Interviewer: The target is the ArnR1-like winged helix-turn-helix domain-containing protein: MLTELDKAVLFTIYKRANKSKKAHFSIEFICKGFPTNQHGFIKRSVEKLRKIGLLYIKPHPSGRSYGLTDEGWELARKLEEKCKTKL

The starting antibody Fv, numbered sequentially along each chain, is: VH: EVQLVESGAEVKKPGSSVKVSCMASGGTFSDFWYSWVRQAPGQGLEWMGGIVPILGTANYAQKFQGRVTITADASTSTVYMELSSLRSEDTAVYYCARSLDGDGRGSNYHGMAVWGQGTTVTVSS VL: QSALTQPASLSGSPGQSITISCSGSSSDVGRLDYVSWYQQHPGKAPKLIIYDVSKRPSGVSDRLSGSKSGTTASLTISGLQAEDEADYYCSSKAKSFIIVFGGGTKLTVL

The predicted pose of the binder on its target:
């Protein structure tokens, strides 16, 4: 079951990508929008989202970067649409 | 080591429904992609649909939309496929399959690495 | 008609190399993202032999290799052996959460 934190992490990546499907971010950058005491949970959430195919890894000389797969984009877009509808 | 065990062969009449089960053992269940793939006698493989249990929704090939239902039960580690309004052309072997472990070499792996033994469904008058 | 086109049959002699093609016919499948290849012997379930275009699962011979160029993916089998005689299927993502198979290729080793 995807938690509310998993959805928030996915949505954070989606918003920061700003419609760029080639955008990718380090785990440190992903964590930046969350309180420091949550960073361990964020890292586990990112790995879960990668395992189920919503994020992909792009190798980088200084470590891993994460981007949205087509599935990740579709789910995040649907989450955004639901928020707009519930206004 | 993961194994997928499907339910037994079925003989059905046209217009009825069939529900095939696929029990996963030897690993975690909810965070993998499970697919149903059928193969009519002498024909190729045909993807029917799939589910990632932790996401909770199934996706279907357009050909089967409206006739197929794929569900998962985490308490029994079982995936189900139900096909309704059966016709003679639905006679086939029905396979369940599971993706590779997500910690393989790729981040977005959708290959069907583990396969059930297949369930023969025969639709005849 | 399958959205992924494979030759219906191919043959080769022991020791030769052979290449099976898999072509996407539309913008939906022409990207060939996450191409997989499956080997199926008569009466048996399919076996995954290639994933992510070119990666081999553990236990699959290095005589089998995958590649892609443009809208065509290729499976190459070098040093053909009798046990390579089987049906071969490609598959690819068609769109989010949707997979398609090619029509299959019957490989005969003469």
């Amino acid at each position: 079951m995807l938690t509310e934190l998993d959805k928030a992490v996915l949505f954070t990546i989606y918003k920061r990508a700003n419609k760029s499907k080639k955008a990718h971010f380090s785990i440190e950058f992903i964590c930046k929008g969350f309180p420091t005491n949550q960073h361990g949970f964020i890292k586990r959430s990112v790995e879960k989202l990668r395992k189920i195919g919503l994020l992909y890894i792009k190798p980088h000389p200084s470590g891993r970067s994460y981007g949205l797969t087509d599935e990740g984009w579709e789910l995040a877009r649907k989450l955004e649409e639901k928020c707009k509808t519930k206004l | 080591e993961v194994q997928l065990v499907e339910s037994g062969a079925e003989v059905k009449k046209p217009g009825s429904s069939v529900k095939v089960s696929c029990m996963a053992s030897g690993g975690t269940f909810s965070d993998f992609w499970y697919s149903w793939v059928r193969q009519a006698p002498g024909q190729g493989l045909e993807w029917m649909g799939g589910i990632v249990p932790i996401l909770g929704t199934a996706n279907y090939a357009q050909k089967f939309q409206g006739r197929v239902t794929i569900t998962a039960d985490a308490s029994t580690s079982t995936v189900y496929m139900e096909l309704s309004s059966l016709r003679s052309e639905d006679t086939a072997v029905y396979y369940c399959a599971r993706s590779l472990d997500g910690d393989g070499r790729g981040s977005n792996y959708h290959g069907m690495a583990v396969w059930g033994q297949g369930t023969t469904v025969t639709v005849s008058s | 008609q399958s959205a992924l086109t494979q030759p219906a049959s191919l043959s080769g002699s022991p020791g030769q190399s052979i290449t099976i093609s898999c072509s996407g016919s539309s913008s939906d499948v022409g990207r060939l993202d996450y191409v997989s290849w499956y080997q199926q012997h008569p009466g048996k379930a399919p076996k995954l032999i290639i994933y992510d275009v070119s990666k081999r699962p553990s236990g699959v011979s290095d005589r089998l290799s995958g590649s892609k160029s443009g809208t065509t993916a290729s499976l190459t089998i070098s040093g053909l052996q009798a046990e390579d005689e089987a049906d071969y299927y490609c598959s690819s993502k068609a769109k989010s959460f949707i997979i398609v198979f090619g029509g299959g290729t019957k490989l005969t080793v003469l």

Designer: All structures here are models, and every effect on binding is predicted from them, not measured.

Interviewer: What does VH L55->M do in CDR-H2?

Designer: It comes out behind in the prediction. The leucine rests against target L2, I52 and L54, a hydrophobic patch. Methionine is also hydrophobic, yet the variant has no reliable pose, so the patch may prefer leucine's branched, less flexible shape.

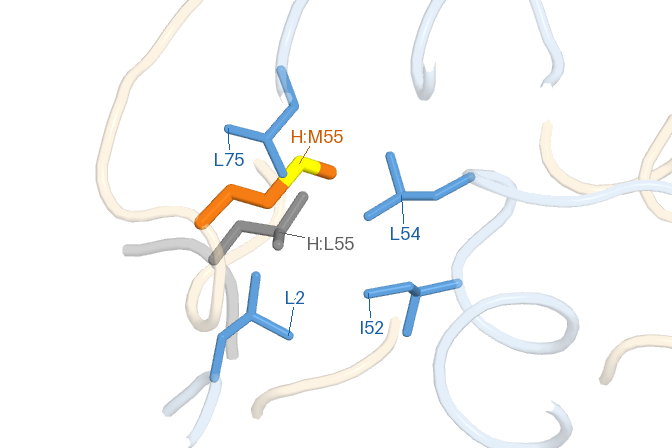
VH L55->M beside target L2, I52, L54 and L75, with the old side chain gray, the new one orange and target residues blue. Here and below, any dashes link polar atoms that lie close in one sampled model; the text follows the consensus of the predictions, so the two can differ.

Interviewer: And VH D103->W / VL K95->H / VL S96->K, in the CDR3 loops?

Designer: That variant underperforms in silico. VH D103 only grazes target R50, and VL K95 grazes E71, while VL S96 sits against E71 and hydrogen-bonds to E74. Lysine might seem suited to those acids, but the model cannot place the variant confidently, and no single edit can be blamed.

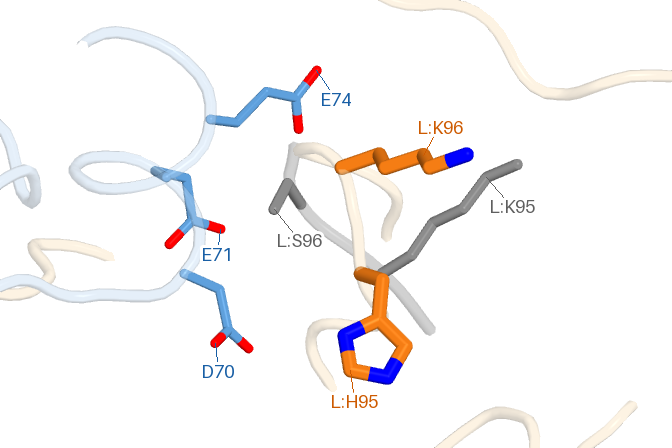
VL S96->K and K95->H, overlaid on the earlier pose, near target D70, E71 and E74.

Interviewer: What about VH G106->L in CDR-H3?

Designer: The modelled interface deteriorates. The glycine just brushes target R50, and with leucine no dependable pose emerges. The side chain may crowd the loop or alter its bend, though the contacts don't settle that.

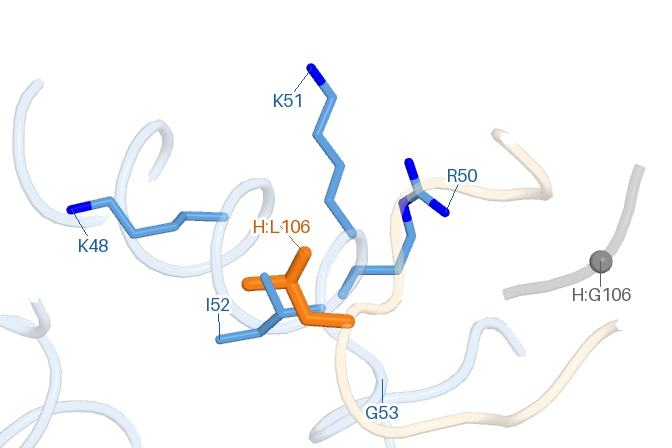
VH G106->L, overlaid on the earlier pose, near target R50, K51 and I52.

Interviewer: How does VH D31->F / S107->M / H110->K fare?

Designer: It falls behind in the prediction. VH D31, in CDR-H1, lightly touches target K51 and I52. In CDR-H3, S107 lies against target Y56 and H110 skims E71. Losing an acid beside a lysine could hurt, but the new pose is uncertain and the edits are inseparable.

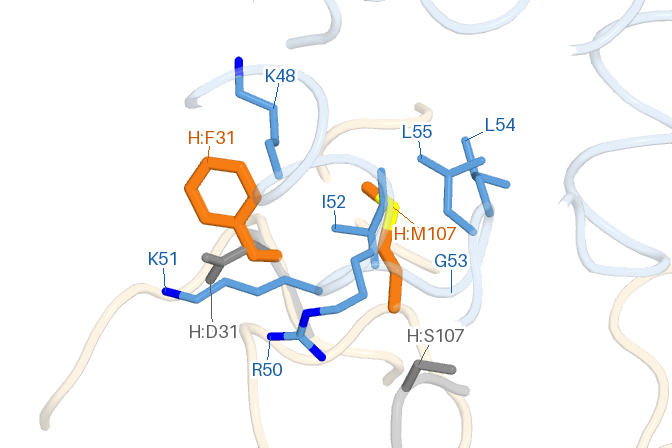
VH S107->M and D31->F, overlaid on the earlier pose, near target K48, R50, K51 and I52.

Interviewer: What happens with VL S96->P in CDR-L3?

Designer: The modelled interface improves, and this becomes the working design. Proline gives up serine's hydrogen bond to target E74 but nestles against D70, E71 and E74 along their helix. Elsewhere, VH I54 gains a backbone hydrogen bond with target M1. The ring probably stiffens the loop in a shape that fits.

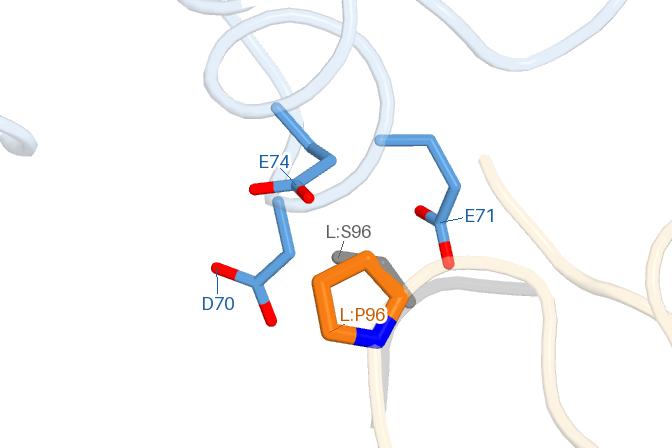
VL S96->P against target D70, E71 and E74.

Interviewer: On that background, what does VH L55->R do?

Designer: It underperforms badly in silico. Leucine covers target L2 and I52 here, whereas the arginine variant finds no trustworthy pose. Burying a charge against those hydrocarbon side chains is likely costly.

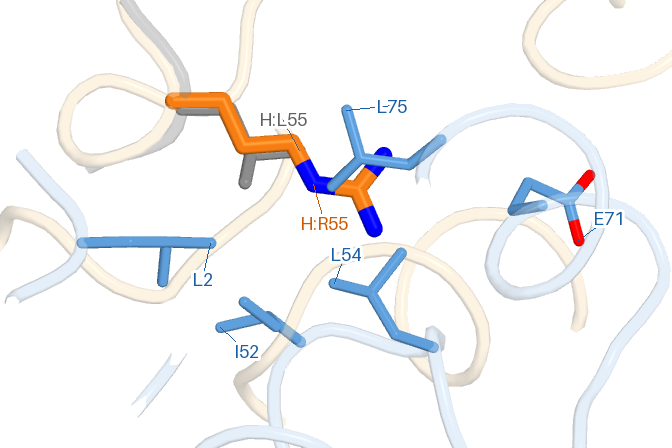
VH L55->R, overlaid on the earlier pose, near target L2, I52 and L54.

Interviewer: And VH G102->E / VH G106->P / VL P96->V?

Designer: It comes out about level in the prediction, so the working design stays. Both glycines had only grazed target R50. VH E102 finds no steady partner, P106 meets target I52, and VL V96 keeps proline's contacts. The pose shifts, and VH G104 gains a backbone hydrogen bond with target K51, while VH D31 and F32 lose their hold on that lysine. Gains and losses may cancel.

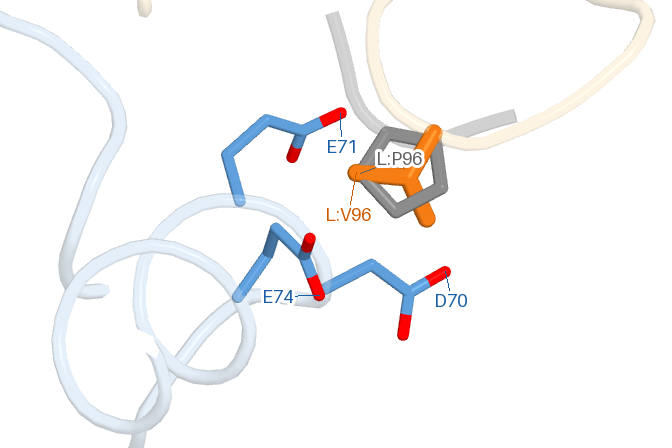
VL P96->V beside target D70, E71 and E74.

Interviewer: What of VH F32->Y / VH W33->R / VL P96->S?

Designer: The modelled interface gets worse. In CDR-H1, tyrosine leans on target K51 as phenylalanine did, but arginine loses tryptophan's hydrogen bond to the target I52 backbone. VL S96 touches only E71, and the bond between VH I54 and target M1 disappears. Undoing the proline plausibly contributes, as may losing the tryptophan.

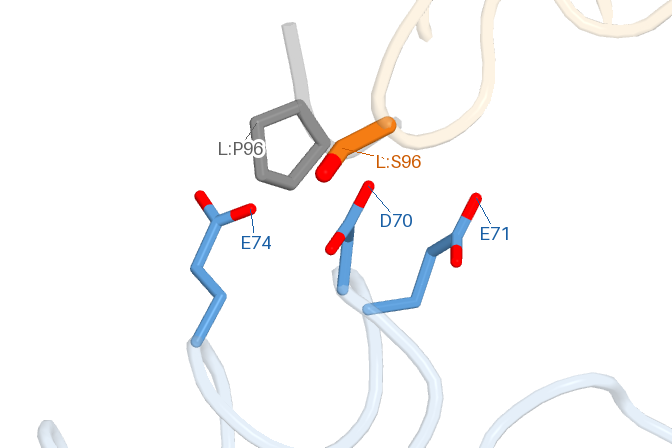
VL P96->S near target D70, E71 and E74.

Interviewer: What does VH I54->Y do in CDR-H2?

Designer: It comes out far ahead in the prediction and becomes the working design. Isoleucine already makes backbone hydrogen bonds with target M1 and L2 and touches M1, K48 and I52. Tyrosine keeps all that, adds packing on L2, and hydrogen-bonds to D6 and the M1 backbone. VH D31 also gains a salt bridge to target K48, and VH L55 regains contact with target L54. The site seems to suit a ring with a polar tip.

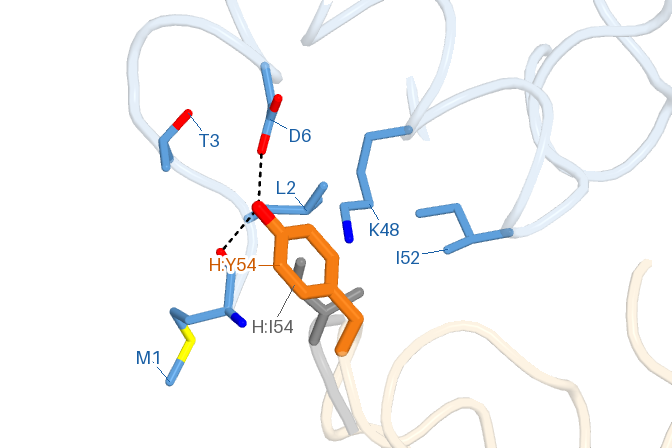
VH I54->Y among target M1, L2, D6, K48 and I52.

Interviewer: And VH Y54->F?

Designer: The modelled interface deteriorates sharply. Phenylalanine packs against the same target residues, but the side-chain hydrogen bonds to D6 and the M1 backbone go, as does the backbone bond with L2. VH L55 also slips off target L54. Only the hydroxyl differs, which suggests it anchors the ring.

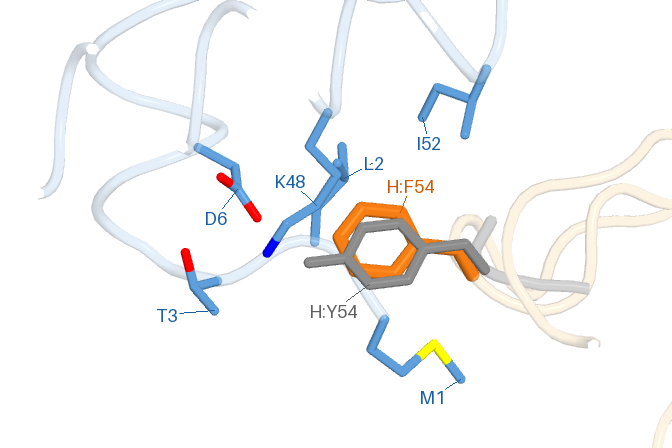
VH Y54->F among target M1, L2, D6, K48 and I52.

Interviewer: How about VH D31->Q in CDR-H1?

Designer: It underperforms in silico. Aspartate forms salt bridges with target K48 and K51 and contacts I52. Neutral glutamine merely grazes K51 and I52, and VH W33 loses its bond to the I52 backbone. This lysine-bearing helix appears to want a negative charge.

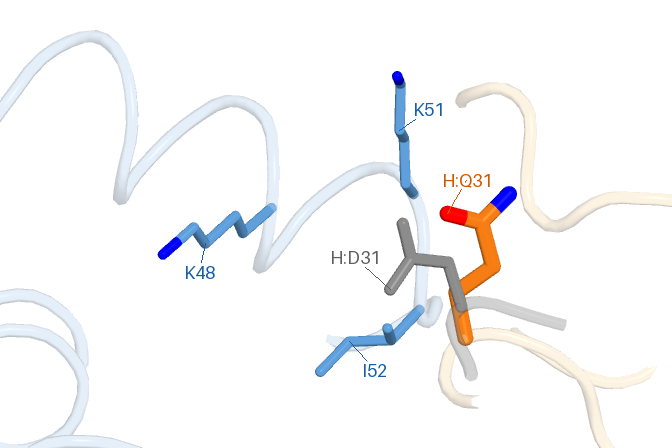
VH D31->Q near target K48, K51 and I52.

Interviewer: What comes of VH Y54->I / VH G106->P / VL P96->V?

Designer: That variant lands far behind in the prediction. VH I54 retains just packing on target M1 and a backbone bond with L2. VH P106 has no steady contact where glycine brushed target Y56 and I57, and VL V96 matches proline's contacts. The pose moves: VH N59 gains a hydrogen bond to target K78, but VH D31 releases K48 and W33 releases I52. Losing the tyrosine is the likeliest cause, though it isn't isolated.

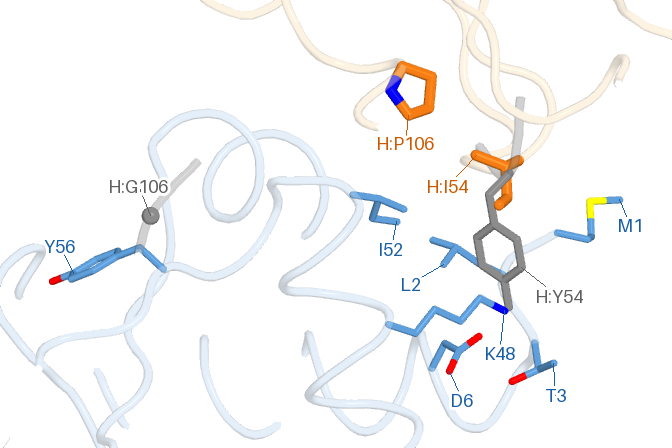
VH Y54->I and G106->P near target M1, L2, D6, I52 and Y56.

Interviewer: And VH W33->R / Y54->I / R105->N?

Designer: The modelled interface declines. VH R33 loses tryptophan's hold on target I52 and E71, I54 lacks the bond to target D6, and D31 parts from target K48. CDR-H3 does gain: N105 lies against target Y56 and hydrogen-bonds to the I57 backbone, which arginine only skimmed, and G104 bonds to target R50. That apparently cannot offset the losses.

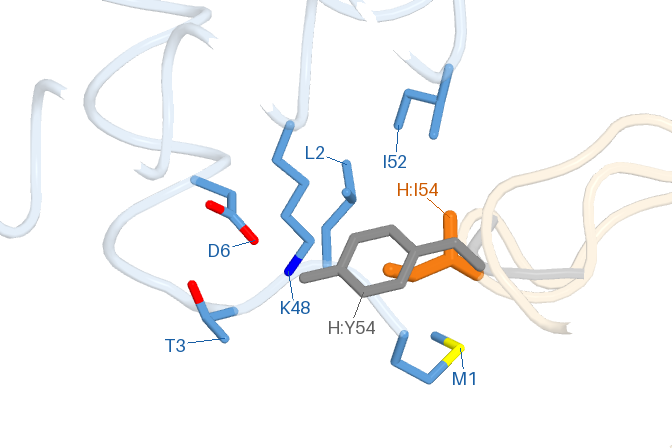
VH Y54->I among target M1, L2, D6, K48 and I52.

Interviewer: What about VH R105->S / G106->P / Y109->R, all in CDR-H3?

Designer: It outperforms the working design in silico and replaces it. S105 only brushes target Y56, but P106 packs against that ring. R109 trades tyrosine's contacts with target E71 for a hydrogen bond to the K51 backbone. VH G104 gains a backbone bond with target I57, while VH Y54 loses its backbone-to-backbone bond with M1. The loop seems to settle against the target's strand. Credit belongs to the set, especially as P106 also appears in level and losing variants.

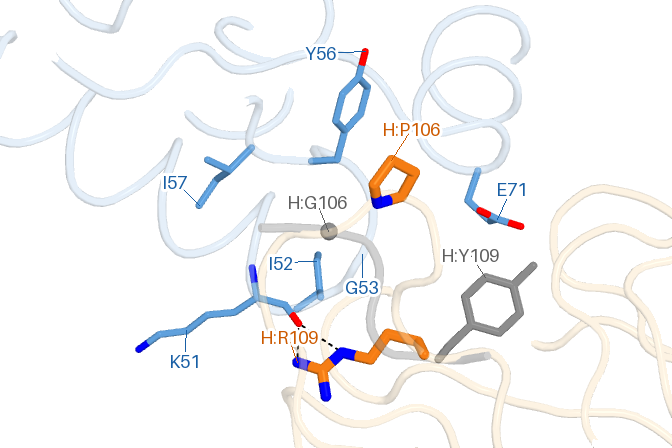
VH Y109->R and G106->P near target K51, Y56, I57 and E71.

Interviewer: From there, what does VH S105->W do?

Designer: It comes out behind in the prediction. Where serine skims target Y56, tryptophan reaches P59, and the pose shifts. VH D31 picks up a salt bridge to target K51, but VH G104 and R109 lose their bonds to the target backbone. The broad ring may pull the loop out of position.

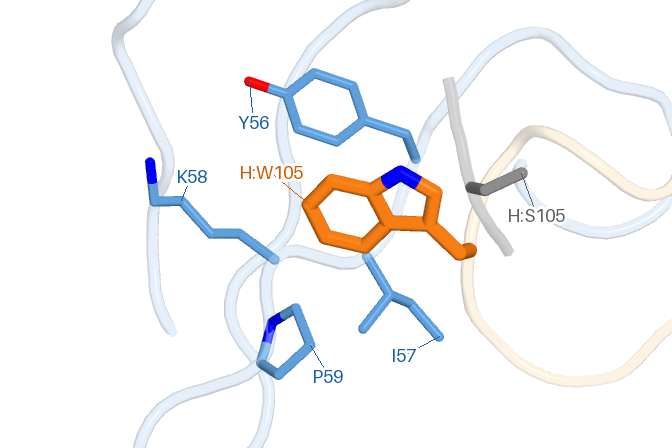
VH S105->W near target Y56, I57 and P59.

Interviewer: And VH G102->P / G104->L / N108->V, in the same loop?

Designer: It underperforms heavily in silico. L104 loses glycine's backbone bond with target I57 and just grazes I52. P102 and V108 make no steady contact, where their predecessors lightly touched target R50. In the altered pose, VH D31 loses its salt bridge and W33 its hydrogen bond. The loop may need its glycines to bend properly, though the edits aren't tested separately.

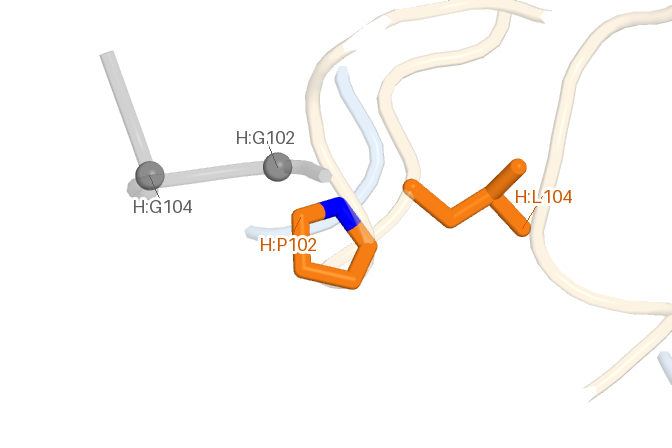
VH G104->L and G102->P, with the old binder overlaid on the new pose and no target residue close enough to draw.

Interviewer: What does VL F97->H do in CDR-L3?

Designer: The modelled interface deteriorates markedly. Histidine keeps phenylalanine's packing and backbone hydrogen bond with target E71, so local contacts don't explain it. The losses lie elsewhere: VH W33 lets go of target I52 and E71, and VH G104 of I57. Perhaps the larger, less polar ring supports the neighboring VH loops.

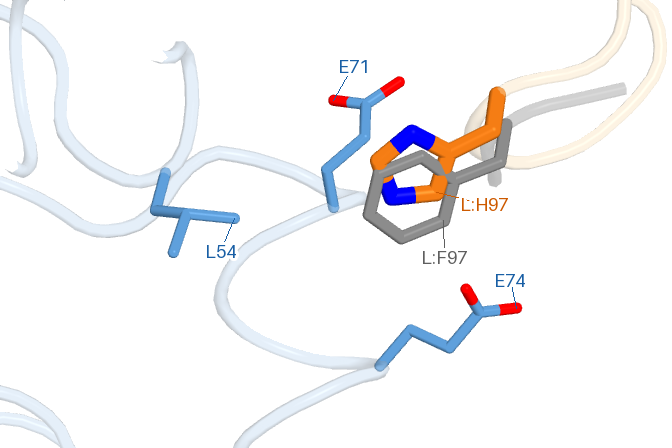
VL F97->H near target L54, E71 and E74.

Interviewer: Which design is best overall?

Designer: The one carrying VH I54->Y / R105->S / G106->P / Y109->R and VL S96->P. It comes out far ahead of the start in the prediction, with a confidently modelled interface: VH: EVQLVESGAEVKKPGSSVKVSCMASGGTFSDFWYSWVRQAPGQGLEWMGGIVPYLGTANYAQKFQGRVTITADASTSTVYMELSSLRSEDTAVYYCARSLDGDGSPSNRHGMAVWGQGTTVTVSS VL: QSALTQPASLSGSPGQSITISCSGSSSDVGRLDYVSWYQQHPGKAPKLIIYDVSKRPSGVSDRLSGSKSGTTASLTISGLQAEDEADYYCSSKAKPFIIVFGGGTKLTVL

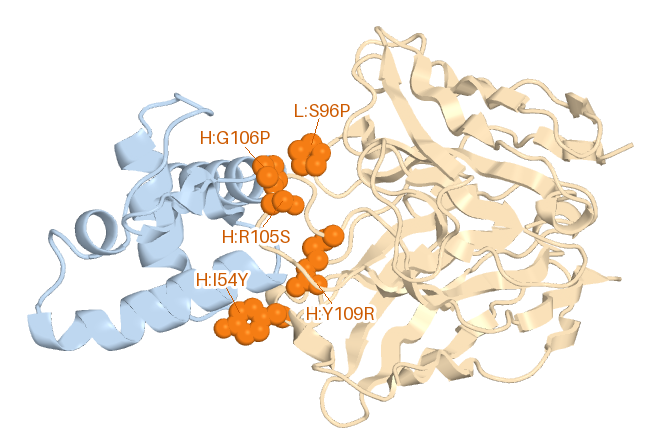
The final complex, with the target pale blue, the binder pale orange and side chains that differ from the start as orange spheres.

Interviewer: So what does this target want from a binder?

Designer: The predictions favor tyrosine at VH 54, with its ring among target M1, L2, K48 and I52 and its hydroxyl within reach of D6. Beside it, they favor leucine at VH 55 for the hydrophobic patch, aspartate at VH 31 for target K48, and probably tryptophan at VH 33 for the I52 backbone.

In CDR-H3, the favored combination is G104 bonding to target I57, a small residue at 105, P106 against target Y56 and R109 reaching the K51 backbone. At the target's acidic helix, VL K93 pairs with D70 and E71, although no edit tests it. There the models favor proline at VL 96, with valine a possible alternative, and phenylalanine at VL 97.

They disfavor removing the VH 54 hydroxyl, putting methionine or arginine at VH 55, neutralizing VH 31, placing histidine at VL 97, and bulky edits that risk displacing CDR-H3 from the target backbone.